# A helical minibinder against a Toxicofera pyrin domain-containing protein

The starting design was an 80-residue minibinder that rested its second and third helices against the target, a pyrin domain-containing protein from Toxicofera. Every structure and binding outcome described here came from computation, not experiment.

Target sequence, possibly a single domain of the protein: MIVNVRCTIENVLEDLTEDELRKFKANLRDYQVKPGYNNIPRGQLQKADALDLSDLLISFYNEDYAVEVAAAVLMASNCHPQAQRLLRAV

Starting design: SIEEVIEELEDLVEEALERLRELAGGNPEAMKLVEKIARHMNRDLEEAKAKASEGYTEQAKEFVREITARAIRRVRREAQ

Backbone model:
């Protein structure tokens, strides 16, 4: 299978419950991104589903950093199996 | 041939888009989802065609089959 980072992120996030996704978005909003990058504005995160989040992460952070951010935020949200799945798939 | 694979990829996405609109069945929330998915699938299709042109034809077919199946599942769920 072709490794498409956006689709992989989307697929992993799709498995989150509503509560887990809400926690993921809150932690993503507050995540301390490295210099040169900006946090995704709260207004764009508010109603974002997994597809929207995959697109936003790639758009704001590119493929490599988006994986790093998504995995870290998943772990901060106590979604360790999903973070592991993401890191293994890429 | 690569040309035949590219046509197959295009047909798979076109068929999927048609199916998504049928599943949405006039449900406004499902139709909003279909429009969002259509933009993403058309972008993913262009990436798959580029990979097929590089010789990754079976991988491109598998990718497109996966994204279309996932799209159908999402719209079916939203239309319920």
């Amino acid at each position: 299978m072709i490794v498409n980072v956006r689709c992989t992120i989307e697929n992993v996030l799709e498995d989150l419950t509503e509560d887990e996704l809400r926690k993921f978005k809150a932690n993503l909003r507050d995540y301390q991104v490295k210099p040169g990058y900006n946090n995704i504005p709260r207004g764009q995160l508010q109603k974002a589903d997994a597809l929207d989040l995959s697109d936003l992460l790639i758009s704001f952070y590119n493929e490599d950093y988006a994986v790093e951010v998504a995995a870290a935020v998943l772990m901060a949200s106590n979604c360790h199996p999903q973070a592991q799945r993401l890191l293994r798939a890429v | 041939s690569i040309e035949e694979v590219i046509e197959e990829l295009e047909d798979l996405v076109e068929e999927a888009l048609e199916r998504l609109r049928e599943l949405a069945g006039g449900n406004p929330e499902a139709m909003k989802l279909v429009e969002k998915i259509a933009r993403h699938m058309n972008r993913d299709l262009e990436e798959a065609k580029a990979k097929a042109s590089e010789g990754y034809t079976e991988q491109a077919k598998e990718f497109v089959r996966e994204i279309t199946a996932r799209a159908i599942r999402r719209v079916r769920r939203e239309a319920q």

On the binder's second helix, Lys36 formed salt bridges with target Asp49 and Asp52, and His40 lay against target Arg6, Leu51 and Asp55. Binder Arg43 paired with target Asp55, Asp44 paired with Arg6, and Glu47 hydrogen-bonded to Asn4. On the third helix, Phe63 rested on target Asn4 and Cys7, Arg74 paired with Glu10 and Glu14, and Arg77 also reached Glu14. Binder Lys51, Gln59 and Glu66 met the target's N-terminus.

Each step applied one or more swaps to the running best, initially this design, and was judged against it.

## The Asp55 contact and the periphery

Step 1 changed binder arginine 43 to phenylalanine. Predicted binding was reduced, and the swap was dropped. Arg43 had paired with target Asp55 while lying near the similarly charged Arg6. The variant could not be placed on the target with confidence, so it can only be inferred that an aromatic ring suited this charged spot poorly.

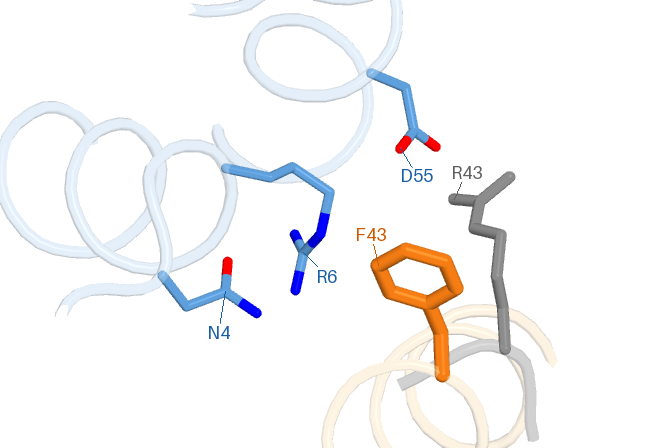
Binder arginine 43 to phenylalanine near target Asn4, Arg6 and Asp55, with the old side chain gray, the new one orange and target residues blue. Dashes in these pictures mark polar contacts in a single prediction; the text counts only contacts that most of the models share.

In step 2, leucine 9 to glutamine left predicted binding unchanged and was not kept. Neither side chain, on the first helix, made lasting contact with the target. Elsewhere, binder Arg70 settled against target Glu14 and binder Gln59 left Ile2, with no evident net effect.

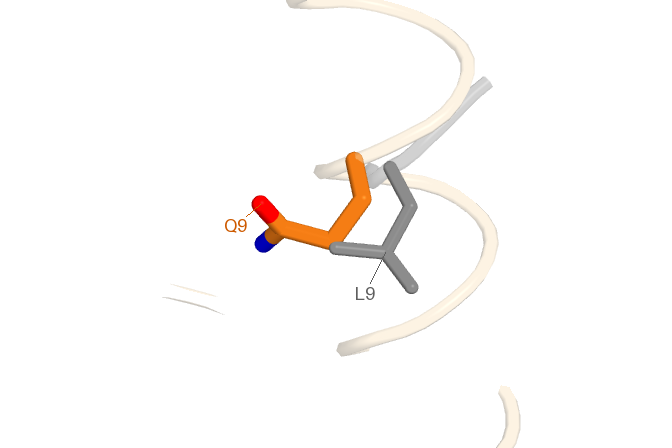
Binder leucine 9 to glutamine, with no target residue near enough to draw.

Step 3 took arginine 77 to lysine, and the modelled interaction held level, so arginine stayed. The shorter lysine lost the salt bridge to target Glu14. That pairing was apparently dispensable, perhaps because binder Arg74 served the same carboxylate.

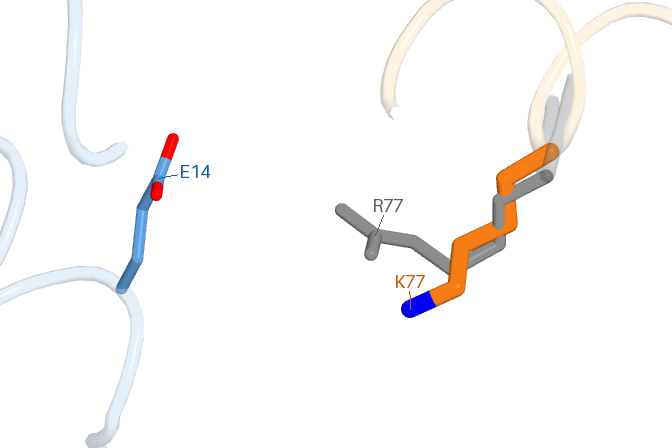
Binder arginine 77 to lysine beside target Glu14.

Glutamate 66 to valine, in step 4, also made no real difference to predicted binding and was set aside. Glu66 had leaned on target Met1, whereas valine found no regular partner, and binder Arg70 now lay near the positive Arg6. The contact with Met1 seemed to contribute little from this position.

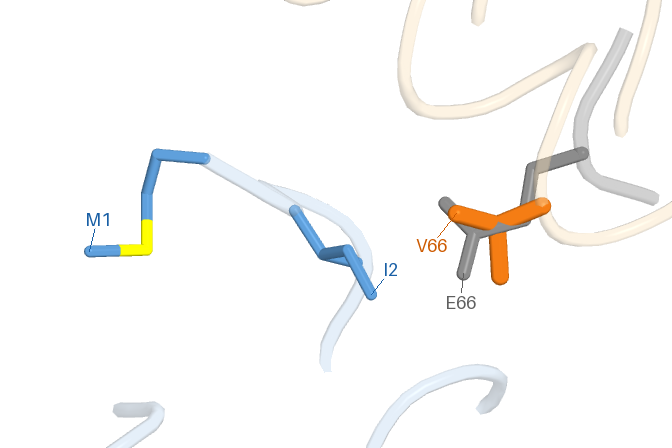
Binder glutamate 66 to valine near target Met1 and Ile2.

Step 5 changed arginine 43 to glutamine. Predicted binding was about the same, and the starting design remained the running best. Glutamine gave up the salt bridge to target Asp55 but also removed a positive charge from beside Arg6, while binder Arg70 gained a hydrogen bond to the backbone of target Asn11 and a salt bridge to Asp15. These effects may have cancelled. Losing the Asp55 bridge was therefore unlikely to be the whole explanation for the phenylalanine result.

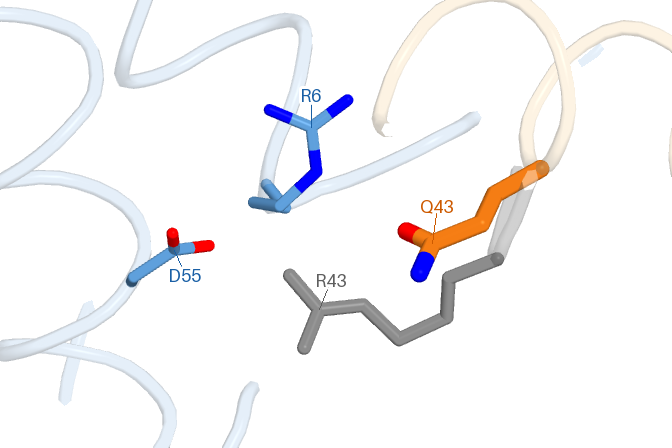
Binder arginine 43 to glutamine near target Arg6 and Asp55.

## The Glu10–Glu14 patch and the N-terminal segment

With arginine 74 to lysine in step 6, the modelled interaction got stronger, and this variant became the running best. Arginine had bridged target Glu10 and Glu14 and pressed against the latter, while lysine kept only the Glu10 bridge. The contacts thus did not explain the gain, although a compact ammonium group may have fitted this acidic patch more easily than a broad guanidinium.

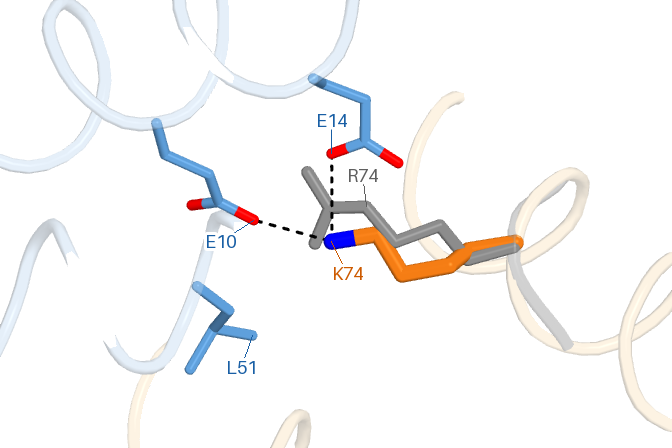
Binder arginine 74 to lysine with target Glu10, Glu14 and Leu51.

Step 7, alanine 60 to valine, improved predicted binding and was carried forward. Both residues merely grazed target Ile2 from the third helix. The extra methyl groups may have filled space beside the target's hydrophobic N-terminus, but no new contact confirmed this.

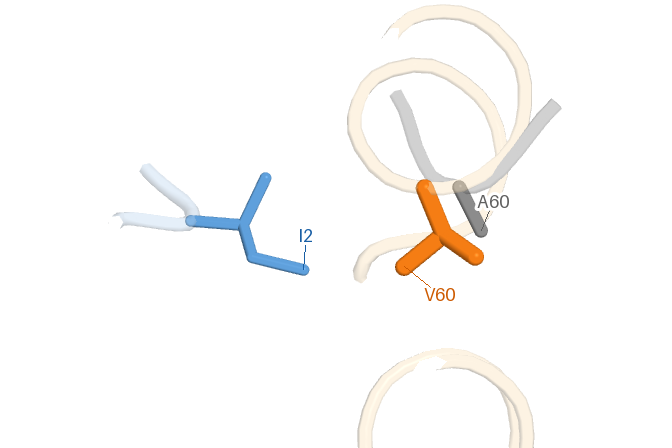
Binder alanine 60 to valine beside target Ile2.

In step 8, aspartate 44 to glutamate weakened the modelled interaction, and aspartate was retained. In the running best, Asp44 both hydrogen-bonded to target Asn4 and paired with Arg6. Glutamate preserved the salt bridge but lost the hydrogen bond, suggesting that an additional methylene carried the carboxylate beyond the point where it could serve both partners.

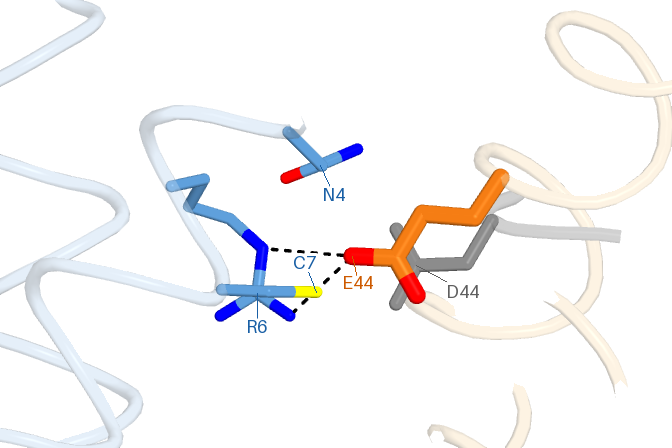
Binder aspartate 44 to glutamate with target Asn4, Arg6 and Cys7.

## Along the second helix and its neighbours

Step 9 changed serine 53 to arginine, with no appreciable effect on predicted binding, and the swap was not adopted. Neither residue engaged the target consistently. A salt bridge appeared between binder Arg70 and target Asp15 but brought no net benefit.

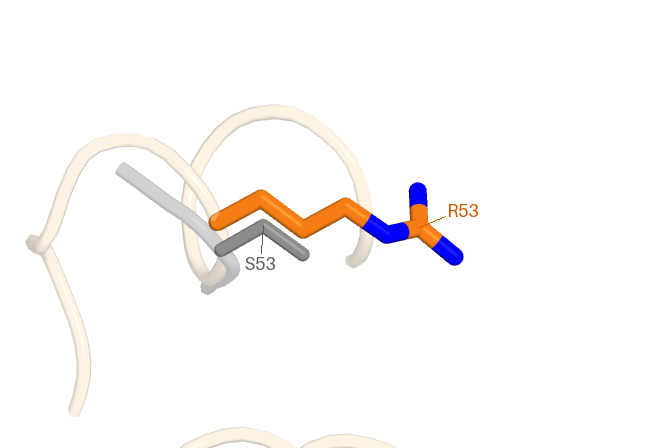
Binder serine 53 to arginine, with no target residue within drawing distance.

Step 10 combined lysine 36 to arginine, lysine 51 to glutamine and glutamate 54 to glutamine. Predicted binding was reduced, and all three were discarded. Arg36 kept the salt bridges to target Asp49 and Asp52 but no longer lay against Leu51. Gln51 only brushed target Met1, Ile2 and Val3, where lysine had rested on Ile2, and position 54 stayed out of contact. The Arg70 bridge to target Asp15 appeared again. Lost nonpolar contact was a plausible cause, though no single swap could be blamed.

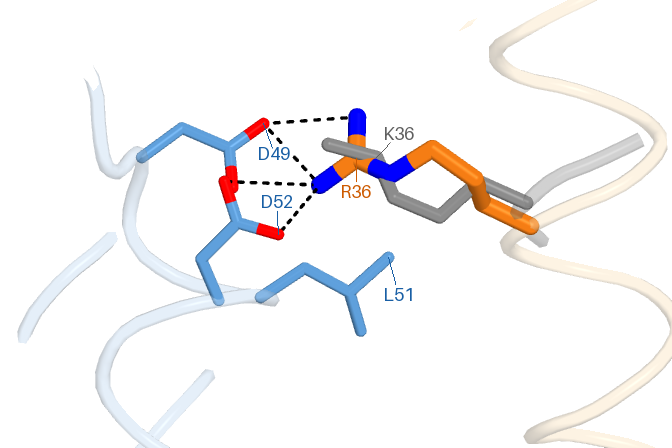
Binder lysine 36 to arginine with target Asp49, Leu51 and Asp52.

The swap in step 11 was glutamate 47 to glutamine; the modelled interaction got weaker, so the running best stood. Both side chains hydrogen-bonded to target Asn4. The main chemical difference was the missing negative charge, but the contacts did not show why that should matter.

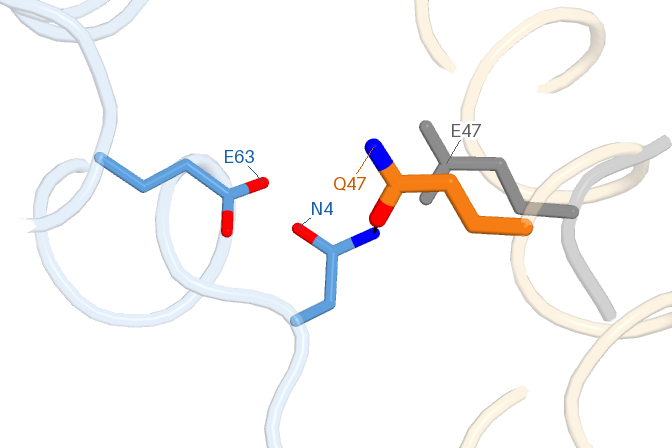
Binder glutamate 47 to glutamine near target Asn4 and Glu63.

Step 12 brought together histidine 40 to methionine, glutamate 47 to threonine and isoleucine 67 to tyrosine. Predicted binding was greatly improved, and the variant became the running best. Met40 lost histidine's hydrogen bond to target Asp55 but still lay across Arg6, Leu51 and Asp55, a surface to which a flexible nonpolar chain could mould itself. Thr47 gave up the hydrogen bond to Asn4 and only skimmed Val3 and Asn4. Tyr67 rested on target Cys7, which isoleucine had hardly reached.

Binder Lys51, Val60 and Phe63 also closed onto target Val3. Binder Arg43 no longer sat near Arg6, and Arg70 lost a hydrogen bond to Asn11. Closer nonpolar packing seemed to outweigh the lost hydrogen bonds, but the credit belonged to the three swaps jointly.

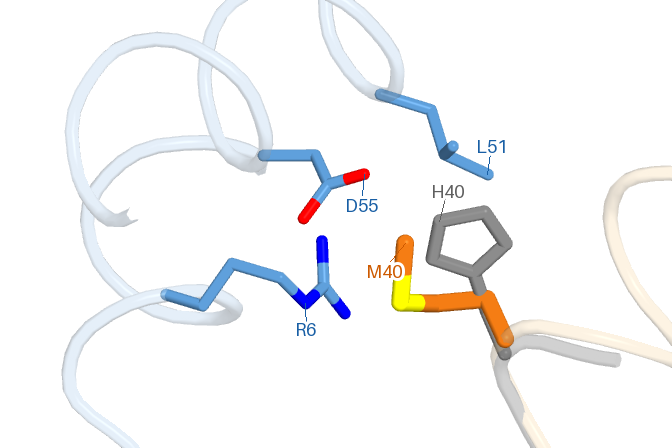
Binder histidine 40 to methionine with target Arg6, Leu51 and Asp55.

## The acidic patches and the surface between them

Step 13 changed lysine 36 to arginine, lysine 51 to glutamine and glutamine 59 to glutamate. The modelled interaction became much weaker, and none was kept. Arg36 again held target Asp49 and Asp52, but without lysine's close contact with Leu51 and Asp52. Gln51 stayed on target Val3 and even added a hydrogen bond to its backbone, whereas Glu59 lost glutamine's contact with Met1 and only grazed Val3. The swaps at 36 and 51 had now shared in two setbacks, though neither was tested alone.

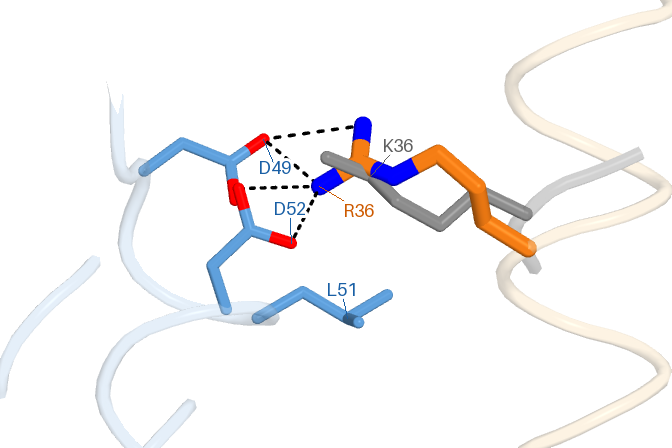
Binder lysine 36 to arginine beside target Asp49, Leu51 and Asp52.

In step 14, lysine 74 to arginine sharply reduced predicted binding, and lysine stayed. Lys74 by now bridged both target Glu10 and Glu14; arginine did likewise and also pressed on Glu14. Binder Tyr67 gained packing and a hydrogen bond with Glu10, and Arg70 regained its hydrogen bond to Asn11, but Lys51 left target Val3. Arginine may have shifted the binder at the expense of the N-terminal contact. As in step 6, the predictions preferred lysine despite arginine's more extensive contacts.

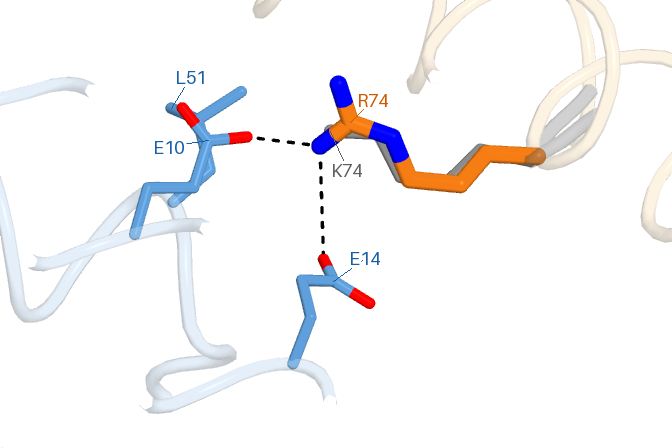
Binder lysine 74 to arginine with target Glu10, Glu14 and Leu51.

Methionine 40 to valine, tyrosine 56 to phenylalanine and lysine 74 to leucine made up step 15. Predicted binding fell steeply, and the running best was retained. The shorter Val40 touched target Arg6 and Leu51 but missed Asp55, and the uncharged Leu74 forfeited the salt bridges to Glu10 and Glu14. Loop residue 56 moved from target Met1 to Ile2. Binder Lys51 and Gln59 also shifted to Ile2, Val60 left Val3, and Arg43 gained a hydrogen bond to target Ser59. The lost charge pairing and the rearranged packing could both have contributed.

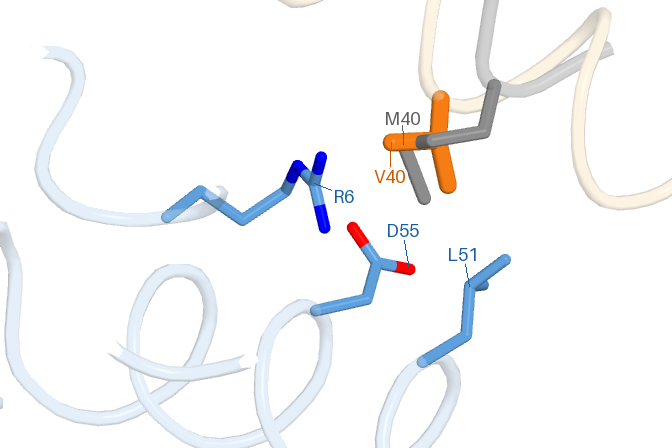
Binder methionine 40 to valine with target Arg6, Leu51 and Asp55.

Step 16 changed aspartate 44 to arginine, tyrosine 56 to tryptophan and arginine 70 to tyrosine. The modelled interaction was far weaker, and the swaps were rejected. Asp44 had held target Asn4 and Arg6, and Tyr56 had rested on Met1. Arg70 had lain against Asn11 and paired with Glu14, close to the positive Arg85. No reliable binding arrangement emerged for the variant. A positive charge facing Arg6 was a likely liability, but its effect could not be separated from those of the new aromatic rings.

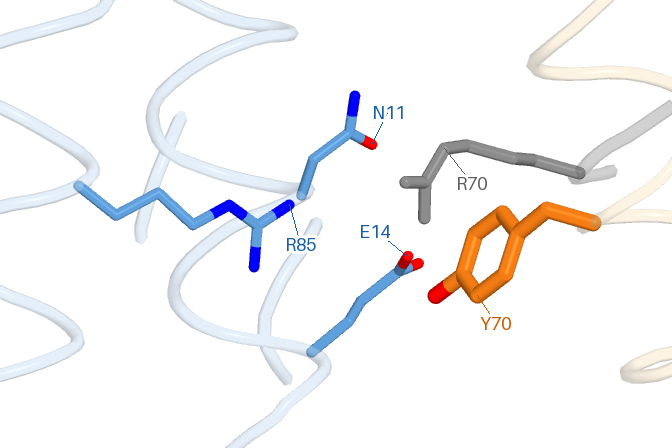
Binder arginine 70 to tyrosine near target Asn11, Glu14 and Arg85, with the variant laid onto the earlier design's pose.

## The resulting interface

The best design overall was that of step 12, which carried Met40, Thr47, Val60, Tyr67 and Lys74. Its interface was modelled with confidence, and its predicted binding was far stronger than that of the starting design.

Final design: SIEEVIEELEDLVEEALERLRELAGGNPEAMKLVEKIARMMNRDLETAKAKASEGYTEQVKEFVREYTARAIRKVRREAQ

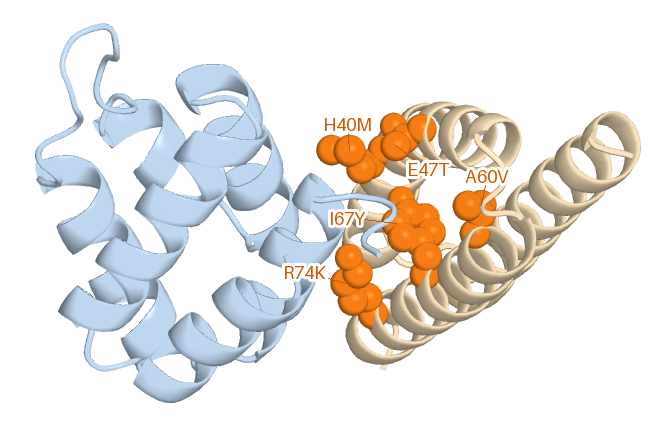
The whole final complex, with the target pale blue, the binder pale orange and side chains that differ from the start as orange spheres.

The predictions favored a binder with positive charges at the target's two acidic patches and close packing between them. Binder Lys36 served target Asp49 and Asp52, and Lys74 served Glu10 and Glu14, assisted by Arg70. Position 44 called for a short acidic side chain able to meet both target Asn4 and Arg6. The favored packing came from a long, flexible Met40 over target Arg6 and Leu51, from aromatic Phe63 and Tyr67 on Cys7, and from Lys51, Val60 and Phe63 around Val3, with Tyr56 and Gln59 on Met1. Binder positions 9, 53, 66 and 77 tolerated the swaps tried, and position 43 accepted glutamine.

The single swaps to avoid, by these predictions, were phenylalanine at 43, glutamate at 44, glutamine at 47 and arginine at 74. Arginine at 36 with glutamine at 51, valine at 40, leucine at 74 and arginine at 44 were also suspect, although they were seen only in combinations.